# Antibody replacements at the RNA-binding protein KhpA

This site on KhpA mixes acidic side chains, exposed backbone and small hydrophobic patches flanked by basic residues. An antibody Fv must cover the greasy surfaces while compensating the polar groups for the water they lose. All structures and binding outcomes here are computed predictions, with no experimental measurement behind them.

Target: MKSLVEHIAKALVDEPDEVLVTEQQEGDTLSITLYVHPSDVGKVIGKQGRTAKAMRSLVYAAAVPEHKRVRLDIVD

Starting Fv: VH: QVQLVQSGAEVKKPGSSVKVSCKASGYTFIDSSISWVRQAPGQGLEYLGYIGLRSGSTNYNDKFKGRVTITADKSTSTAYMELSSLRSEDTAVYYCARKDRIDPEGAFDVWGQGTMVTVSS VL: DVVMTQSPLSLPVTLGQPASISCRSSQSLEYDFYPIQLYWFQQRPGQSPRRLIYKVSNRASGVPDRFSGSGSGTDFTLKISRVEAEDVGVYYCMQNLYGRVTFGQGTKLEIK

Co-folded model of the target and the binder:
């Protein structure tokens, strides 16, 4: 999952070398933290959160047999 | 074990520059960022800027833009802050602090010991 | 920039009694997908700042459970349930919205 999120984020940002993704299993929840440069936070969240919502949906679709929920947090 | 060790105190004349170092140990340097914060005597904390250590990309407080330069040397795990055109109001203790991006709790979790910079005639 | 306003600026407390420090931001710190970037630091006399609370309410490692944080929107609070002598120092709130870090003015806690 983290390579999927990493690949998408690097395509969206101005500082792709600052992109880092961590993931943690918490019960039935896959928790993903996406780290980006402060100037890129808006690019990965998107207008009204639409880009982040789409990214979470793609991760969920790829992870359905293994996980019931996906949490995505974006931090700088 | 995780440490940020800063260079020693400095006394400077107005109009000169100062360069403070911040050496990191006990963790993977390039998986973090370093921020710089200062504190004038008897005053609160003031943010100067930040460097992402994989790319070297910086973000500065607009108040100091043009006078502050933040750099890093990956081979020595050391970050630097240089402040130019010094004035008496730049007299302060200068701190470095890290954000460990591997640890989601890692923002401003480790601080250096501080470097006193005194600007006087 | 987001202005952080602390209240009170000076806080004399009787040993063993509770203490409460307020921090107000000039704009909401709440955004979807972006955990609230509100932090509390303690600076004991002659020492570097030490992180107490990250992301509003999470105690940093090694911080006693008598410290707690709460809040949302623009209003945040640090509480100490039972003040001890070692708690003397200055307390700062900090926000880190999009990396544009600002601190509150500080609250000096003293034992009276």
């Amino acid at each position: 999952m983290k390579s999927l999120v990493e690949h998408i984020a690097k395509a969206l940002v101005d500082e792709p070398d600052e992109v880092l993704v961590t993931e943690q299993q918490e019960g039935d929840t896959l928790s993903i933290t996406l780290y980006v440069h402060p100037s890129d936070v808006g690019k990965v969240i998107g207008k009204q959160g639409r880009t982040a919502k789409a990214m979470r949906s793609l991760v969920y679709a790829a992870a359905v047999p293994e996980h019931k929920r996906v949490r995505l947090d974006i931090v700088d | 074990q995780v440490q940020l060790v800063q260079s020693g105190a400095e006394v400077k004349k107005p109009g000169s520059s100062v360069k403070v170092s911040c050496k990191a140990s006990g963790y993977t340097f390039i998986d973090s960022s370093i921020s710089w914060v200062r504190q004038a005597p008897g005053q609160g904390l003031e943010y100067l800027g930040y460097i992402g250590l994989r790319s070297g990309s910086t973000n500065y407080n607009d108040k100091f833009k043009g006078r502050v330069t933040i750099t890093a040397d990956k081979s020595t795990s050391t970050a630097y802050m240089e402040l130019s055109s010094l004035r008496s109001e730049d007299t302060a203790v200068y701190y470095c602090a890290r954000k460990d991006r591997i640890d989601p709790e890692g923002a401003f979790d480790v601080w250096g010991q501080g470097t006193m910079v005194t600007v006087s005639s | 920039d987001v202005v952080m306003t602390q209240s009170p600026l000076s806080l004399p407390v009787t040993l063993g009694q509770p203490a409460s420090i307020s921090c107000r931001s000039s704009q909401s710190l709440e955004y979807d997908f972006y955990p609230i970037q509100l932090y509390w630091f303690q600076q004991r006399p002659g020492q570097s700042p030490r992180r107490l609370i990250y992301k509003v309410s999470n105690r940093a490692s090694g911080v006693p459970d008598r410290f707690s944080g709460s809040g949302s929107g623009t209003d945040f609070t640090l509480k100490i349930s039972r003040v001890e002598a070692e708690d003397v120092g200055v307390y700062y709130c900090m926000q880190n919205l999009y990396g544009r870090v600002t601190f509150g003015q500080g609250t000096k806690l003293e034992i009276k």

H: and L: mark the antibody's heavy and light chains, and unprefixed residues belong to KhpA. Numbering is sequential along each chain. Each mutant is made from and compared with the template, the best design so far.

## H:G52→L + H:S55→R + H:I102→T

H:G52 grazes E18, H:S55 hydrogen-bonds to it, and H:I102 brushes L20. Predicted affinity is higher, and this mutant becomes the template. H:L52 rests against E18 and H37, H:R55 forms salt bridges with E15 and D17, and H:T102 stays peripheral. Added packing and charge pairing may both help, but their shares cannot be separated.

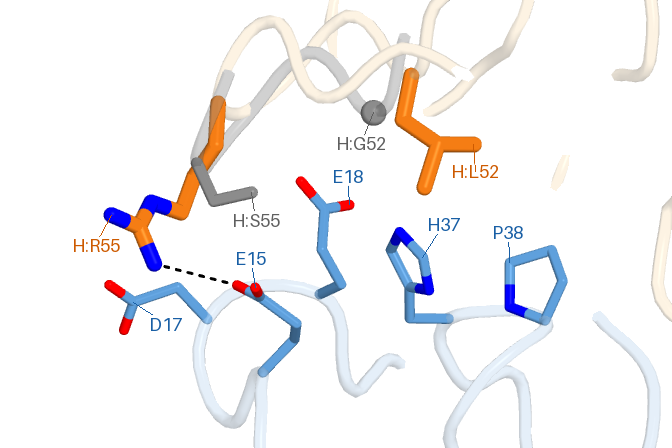
H:S55→R and H:G52→L near E15, D17, E18 and H37, with old side chains gray, new ones orange and target residues blue. The close-ups each come from a single predicted structure, whose polar contacts are dashed; the description keeps to bonds found in a majority of the models.

## H:L52→N + H:T102→Y

H:L52 lies against E18 and H37, while H:T102 skims L20 and T22. The mutant's predicted affinity is much lower, and no reliable pose emerges. Lost leucine packing or crowding by tyrosine could be responsible.

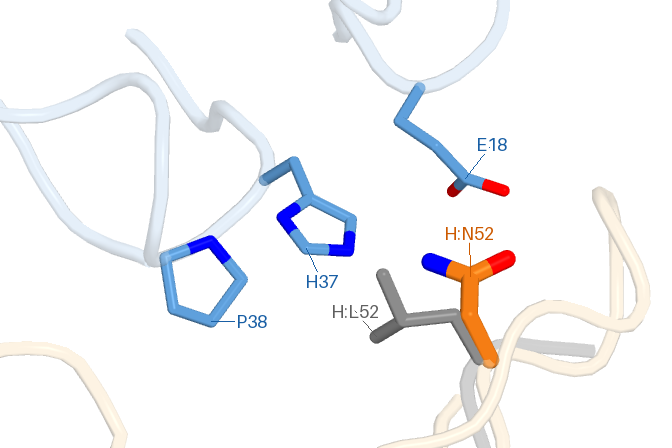
H:L52→N, laid onto the template's pose, beside E18, H37 and P38.

## H:P104→G + L:I36→T

H:P104 lightly touches T22, Q24, T33 and Y35, and L:I36 has no stable target contact. Predicted affinity is essentially unchanged, so the template stays. The glycine backbone hydrogen-bonds to Y35 while H:Y50 loses its packing against P38, possibly an even trade.

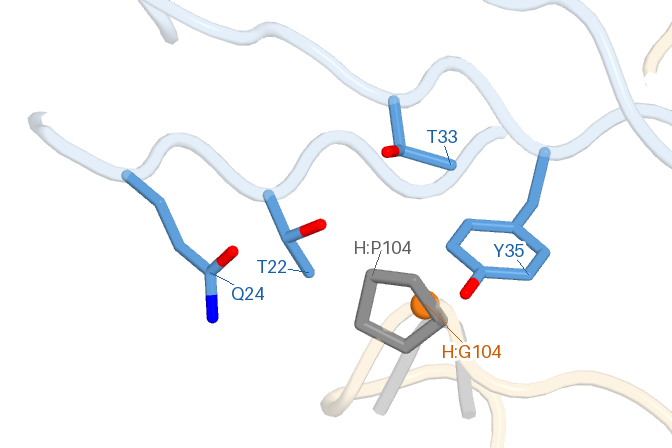
H:P104→G beside T22, Q24, T33 and Y35.

## L:Y98→F

L:Y98 packs against V41 and hydrogen-bonds to D76 through its backbone. Without the hydroxyl, predicted affinity is much higher, and the replacement is carried forward. Phenylalanine keeps both contacts, and H:D31 now meets L20. The contacts hardly explain so large a gain, though a less polar ring may be cheaper to bury beside valine.

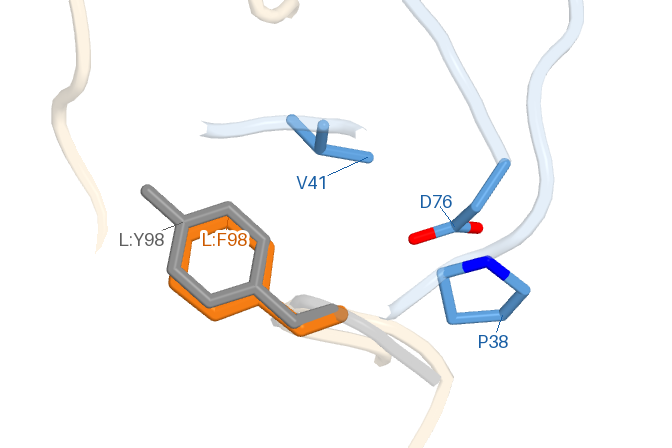
L:Y98→F beside P38, V41 and D76.

## H:R101→M + L:G99→S

H:R101 forms a salt bridge with E18, hydrogen-bonds to the E18 and V36 backbones, and lies against Y35. The L:G99 backbone bonds to D76. Predicted affinity is far lower, with no dependable pose. Methionine cannot supply arginine's polar bonds, and serine may also strain its loop.

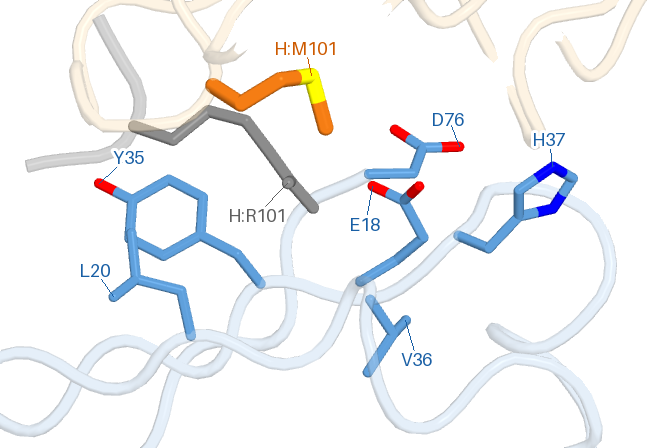
H:R101→M near E18, Y35 and V36.

## H:D103→N + H:P104→G

H:D103 grazes Y35, and H:P104 rests on T33 in this template. The pair gives lower predicted affinity. H:N103 remains marginal, the H:G104 and H:R101 backbones bond to Y35, and H:D31 leaves L20. Glycine's earlier tolerance casts suspicion on the asparagine, although the background differs.

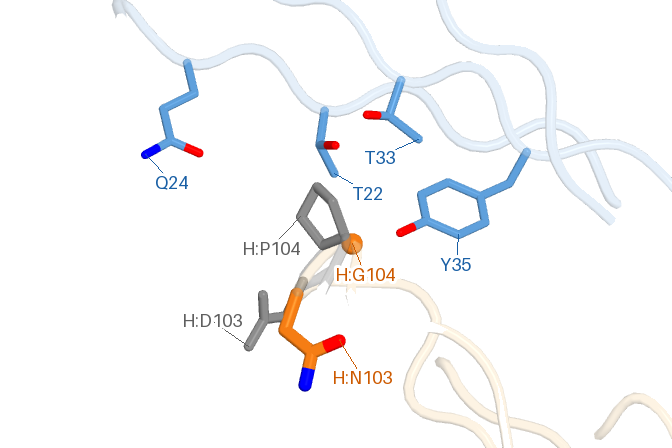
H:P104→G and H:D103→N near T33 and Y35.

## H:R54→M + L:D32→E

H:R54 hydrogen-bonds to the D17 and V19 backbones, while L:D32 brushes I45. Predicted affinity comes out lower. L:E32 gains a salt bridge with K53, but H:M54 only skims D17 and E18, and H:R55 loses its backbone bond to E18. The lost hydrogen bonds plausibly outweigh the new charge pair.

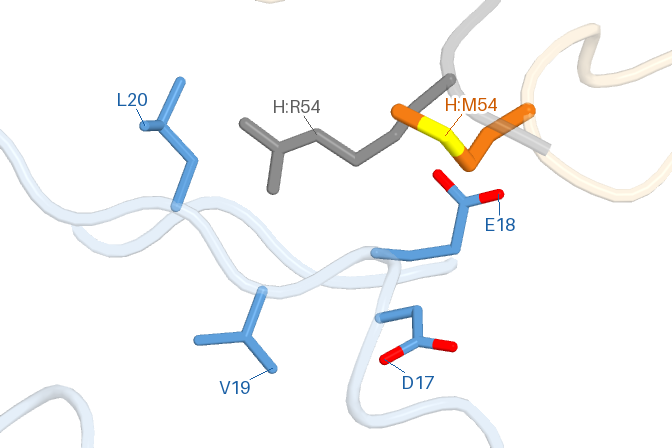
H:R54→M beside D17, E18, V19 and L20.

## L:F33→I

L:F33 nestles among G49, A52, K53, R56, L72 and I74, pairing backbone to backbone with I74. With isoleucine, predicted affinity is much lower. The backbone bond and packing against A52, L72 and I74 survive, but G49, K53 and R56 fall out of reach. The ring apparently spans helix and strand as isoleucine cannot, and a new salt bridge from L:D32 to R56 does not compensate.

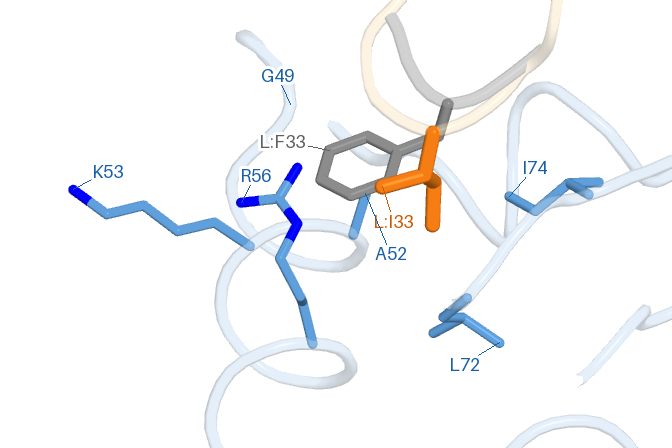
L:F33→I among G49, A52, K53, R56, L72 and I74.

## H:P104→Y + L:F98→I + L:G99→R

H:P104 contacts T33, L:F98 covers V41, and the L:F98 and L:G99 backbones bond to D76. Predicted affinity is far lower. H:Y104 reaches V75, but neither new light-chain residue holds a target contact, and H:R101 slips off Y35. Losing this loop's grip on V41 and D76 is a likely cause, though no single replacement can be blamed.

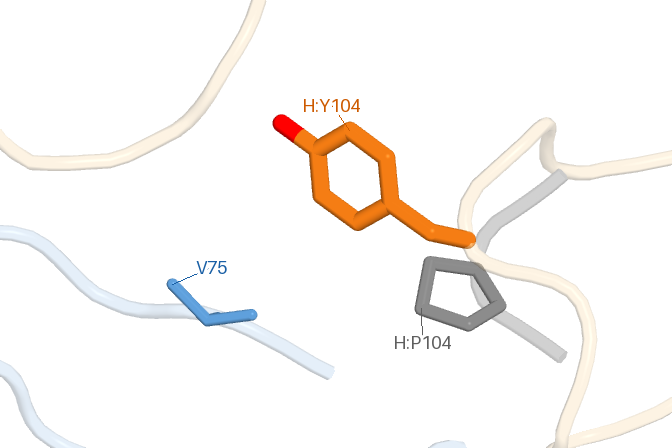
H:P104→Y near V75, with the template laid onto the mutant's pose.

## H:R55→L

H:R55 lies along D17 and E18, with a backbone bond to E18. Leucine gives lower predicted affinity. It preserves those contacts, but H:S57 loses its hydrogen bond to H37. A hydrophobic side chain probably suits this acidic patch less well than a polar one.

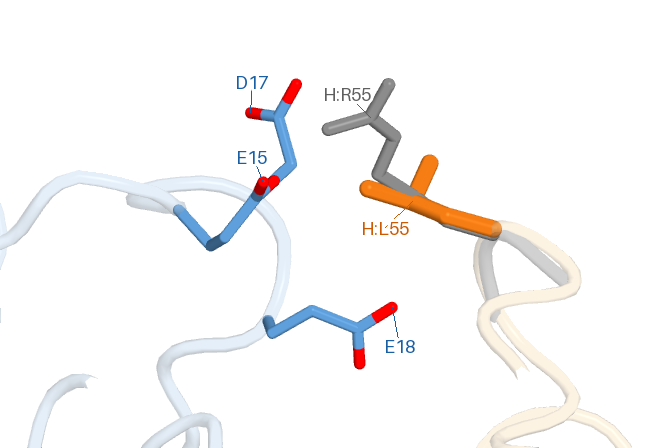
H:R55→L beside E15, D17 and E18.

## L:D32→L + L:Q37→R

L:D32 and L:Q37 make only glancing contact with I45 and V75, respectively. Predicted affinity is much lower. L:R37 forms a salt bridge with D76 and L:L32 stays peripheral, while heavy-chain contacts with E18, L20 and H37 are lost. The new charge pair may come at the expense of fit elsewhere.

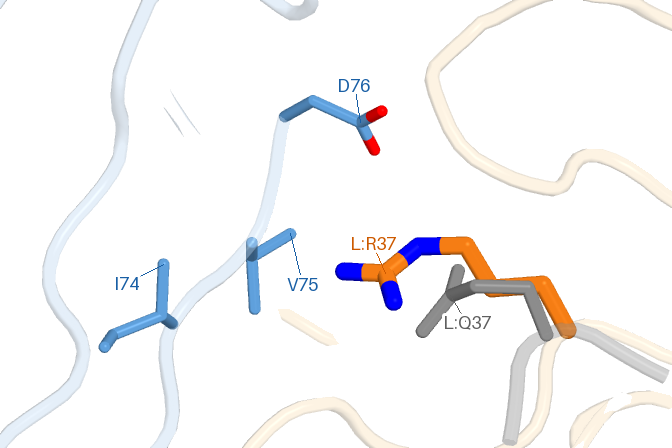
L:Q37→R beside I74, V75 and D76.

## H:P104→N

The H:P104 ring sits against T33. Predicted affinity is lower with asparagine, which hydrogen-bonds to T33 while H:D31 loses L20. The new bond may not repay the cost of stripping water from the amide.

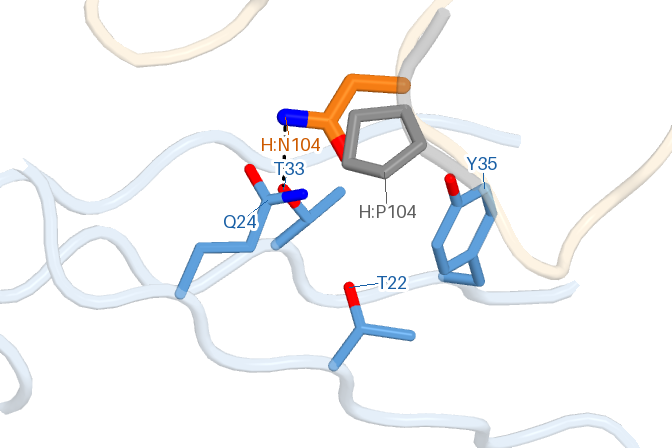
H:P104→N near T22, Q24, T33 and Y35.

## H:K99→Y + L:P35→R

H:K99 forms a salt bridge with D76 and bonds to its backbone, while L:P35 rests on D73 and V75. This mutant has far lower predicted affinity and an uncertain pose. Both the lost lysine bonds and an altered light-chain loop shape could contribute.

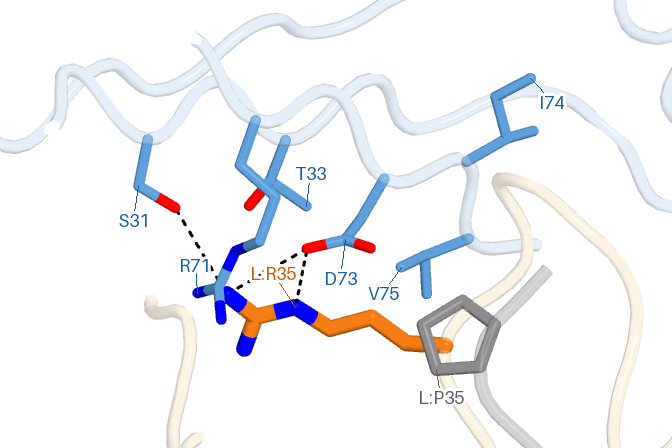
L:P35→R near R71, D73, I74 and V75.

## H:R101→I

H:R101 ties together E18, Y35 and the V36 backbone. Predicted affinity is much lower after this single replacement. Isoleucine merely brushes L20 and Y35, and the bonds from H:R55 to E18 and H:S57 to H37 disappear. Arginine's reach, charge and hydrogen-bond donors appear to support this whole region.

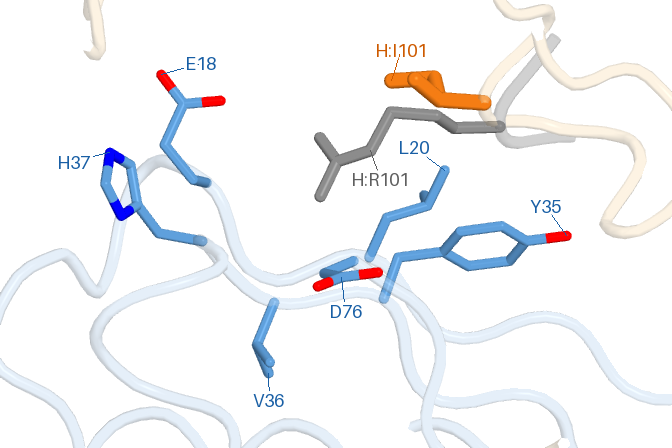
H:R101→I near E18, L20, Y35 and V36.

## H:Y50→M + H:S57→N

H:Y50 grazes P38, and H:S57 hydrogen-bonds to H37. The result is lower predicted affinity. H:M50 has no stable contact, and H:N57 bonds to E15 and E18 instead. Meanwhile H:R55 loses its backbone bond to E18 and H:R101 its bond to V36, suggesting that the new contacts compete with the existing network.

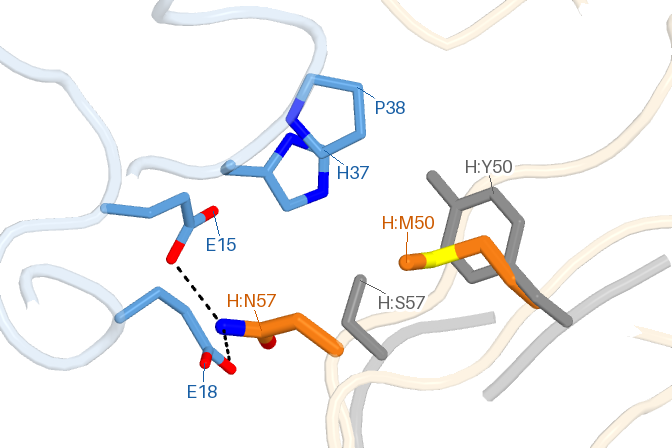
H:S57→N and H:Y50→M near E15, E18, H37 and P38.

## H:P104→Y + L:Y34→W + L:P35→F

H:P104 meets T33, and L:P35 meets D73 and V75. L:Y34 packs against V41, V75 and D76, hydrogen-bonding to the last. Predicted affinity is far lower, and the antibody cannot be placed with confidence. The larger rings may overcrowd the site, and tryptophan also lacks tyrosine's hydroxyl.

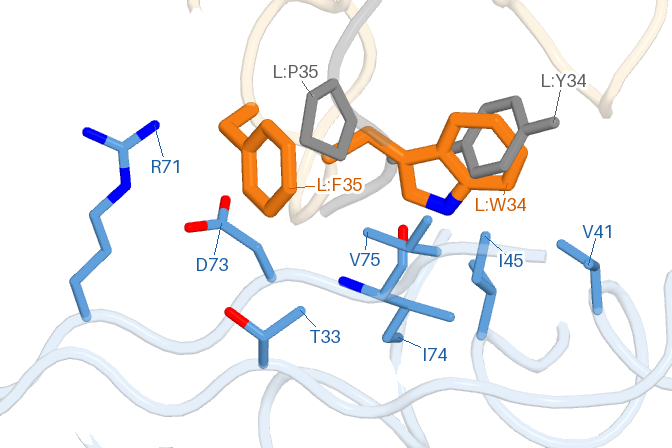
L:Y34→W and L:P35→F near V41, I45, D73 and V75.

## H:R55→S + L:N96→K

H:R55 lies against D17 and E18 and bonds to E18 through its backbone, while L:N96 scarcely reaches D76. Predicted affinity is higher, and both replacements are kept. H:S55, the starting residue, retains the backbone bond and adds a side-chain bond to E18. L:K96 packs against D76 and bonds to its backbone, and L:Q37 also gains a bond to D76. In exchange, H:K99 loses its salt bridge, and L:Y34 and L:P35 leave V75. Lysine plausibly suits the target's acidic chain end, but neither replacement is tested alone.

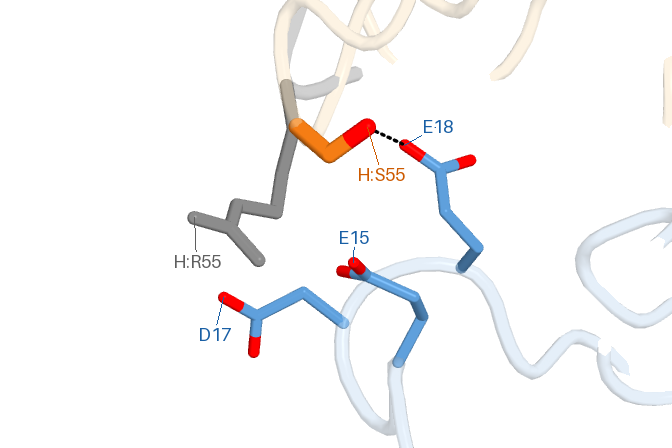
H:R55→S beside E15, D17 and E18.

## What KhpA asks of a binder

The best design is the starting Fv with H:G52→L + H:I102→T + L:N96→K + L:Y98→F. Its predicted affinity is much higher than that of the start, and its interface is modelled with confidence.

Final Fv: VH: QVQLVQSGAEVKKPGSSVKVSCKASGYTFIDSSISWVRQAPGQGLEYLGYILLRSGSTNYNDKFKGRVTITADKSTSTAYMELSSLRSEDTAVYYCARKDRTDPEGAFDVWGQGTMVTVSS VL: DVVMTQSPLSLPVTLGQPASISCRSSQSLEYDFYPIQLYWFQQRPGQSPRRLIYKVSNRASGVPDRFSGSGSGTDFTLKISRVEAEDVGVYYCMQKLFGRVTFGQGTKLEIK

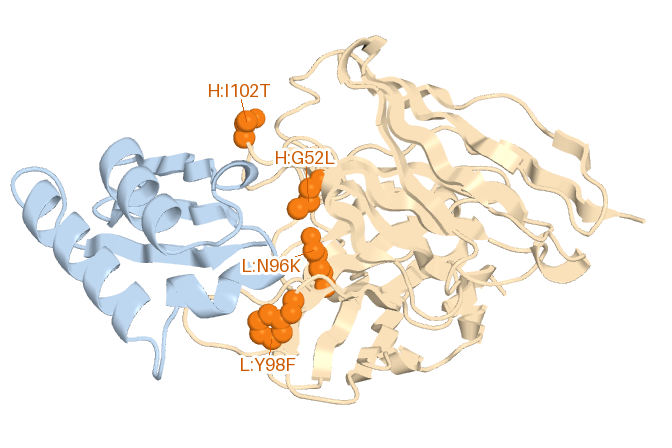
The final complex, with KhpA pale blue, the antibody pale orange and side chains that differ from the start as orange spheres.

The predictions most clearly favor arginine at H:101 to engage E18, Y35 and V36, phenylalanine at L:33 to span the patch around A52 and L72, and phenylalanine over tyrosine at L:98 beside V41. Single replacements support each choice.

Around E18 and H37, they favor a polar residue at H:55 and, on evidence from combined replacements, leucine at H:52, arginine at H:54 and serine at H:57. With the same caveat, they favor surrounding D76 with hydrogen-bond donors: H:K99, L:K96, L:Y34, L:Q37 and the backbones of L:F98 and L:G99.

They disfavor hydrophobic side chains in place of the polar ones facing D17 and E18, as well as combinations that add bulk at H:104, L:35 or L:99. A new salt bridge or hydrogen bond is a poor guide on its own, since several mutants gain one yet have lower predicted affinity as established contacts give way.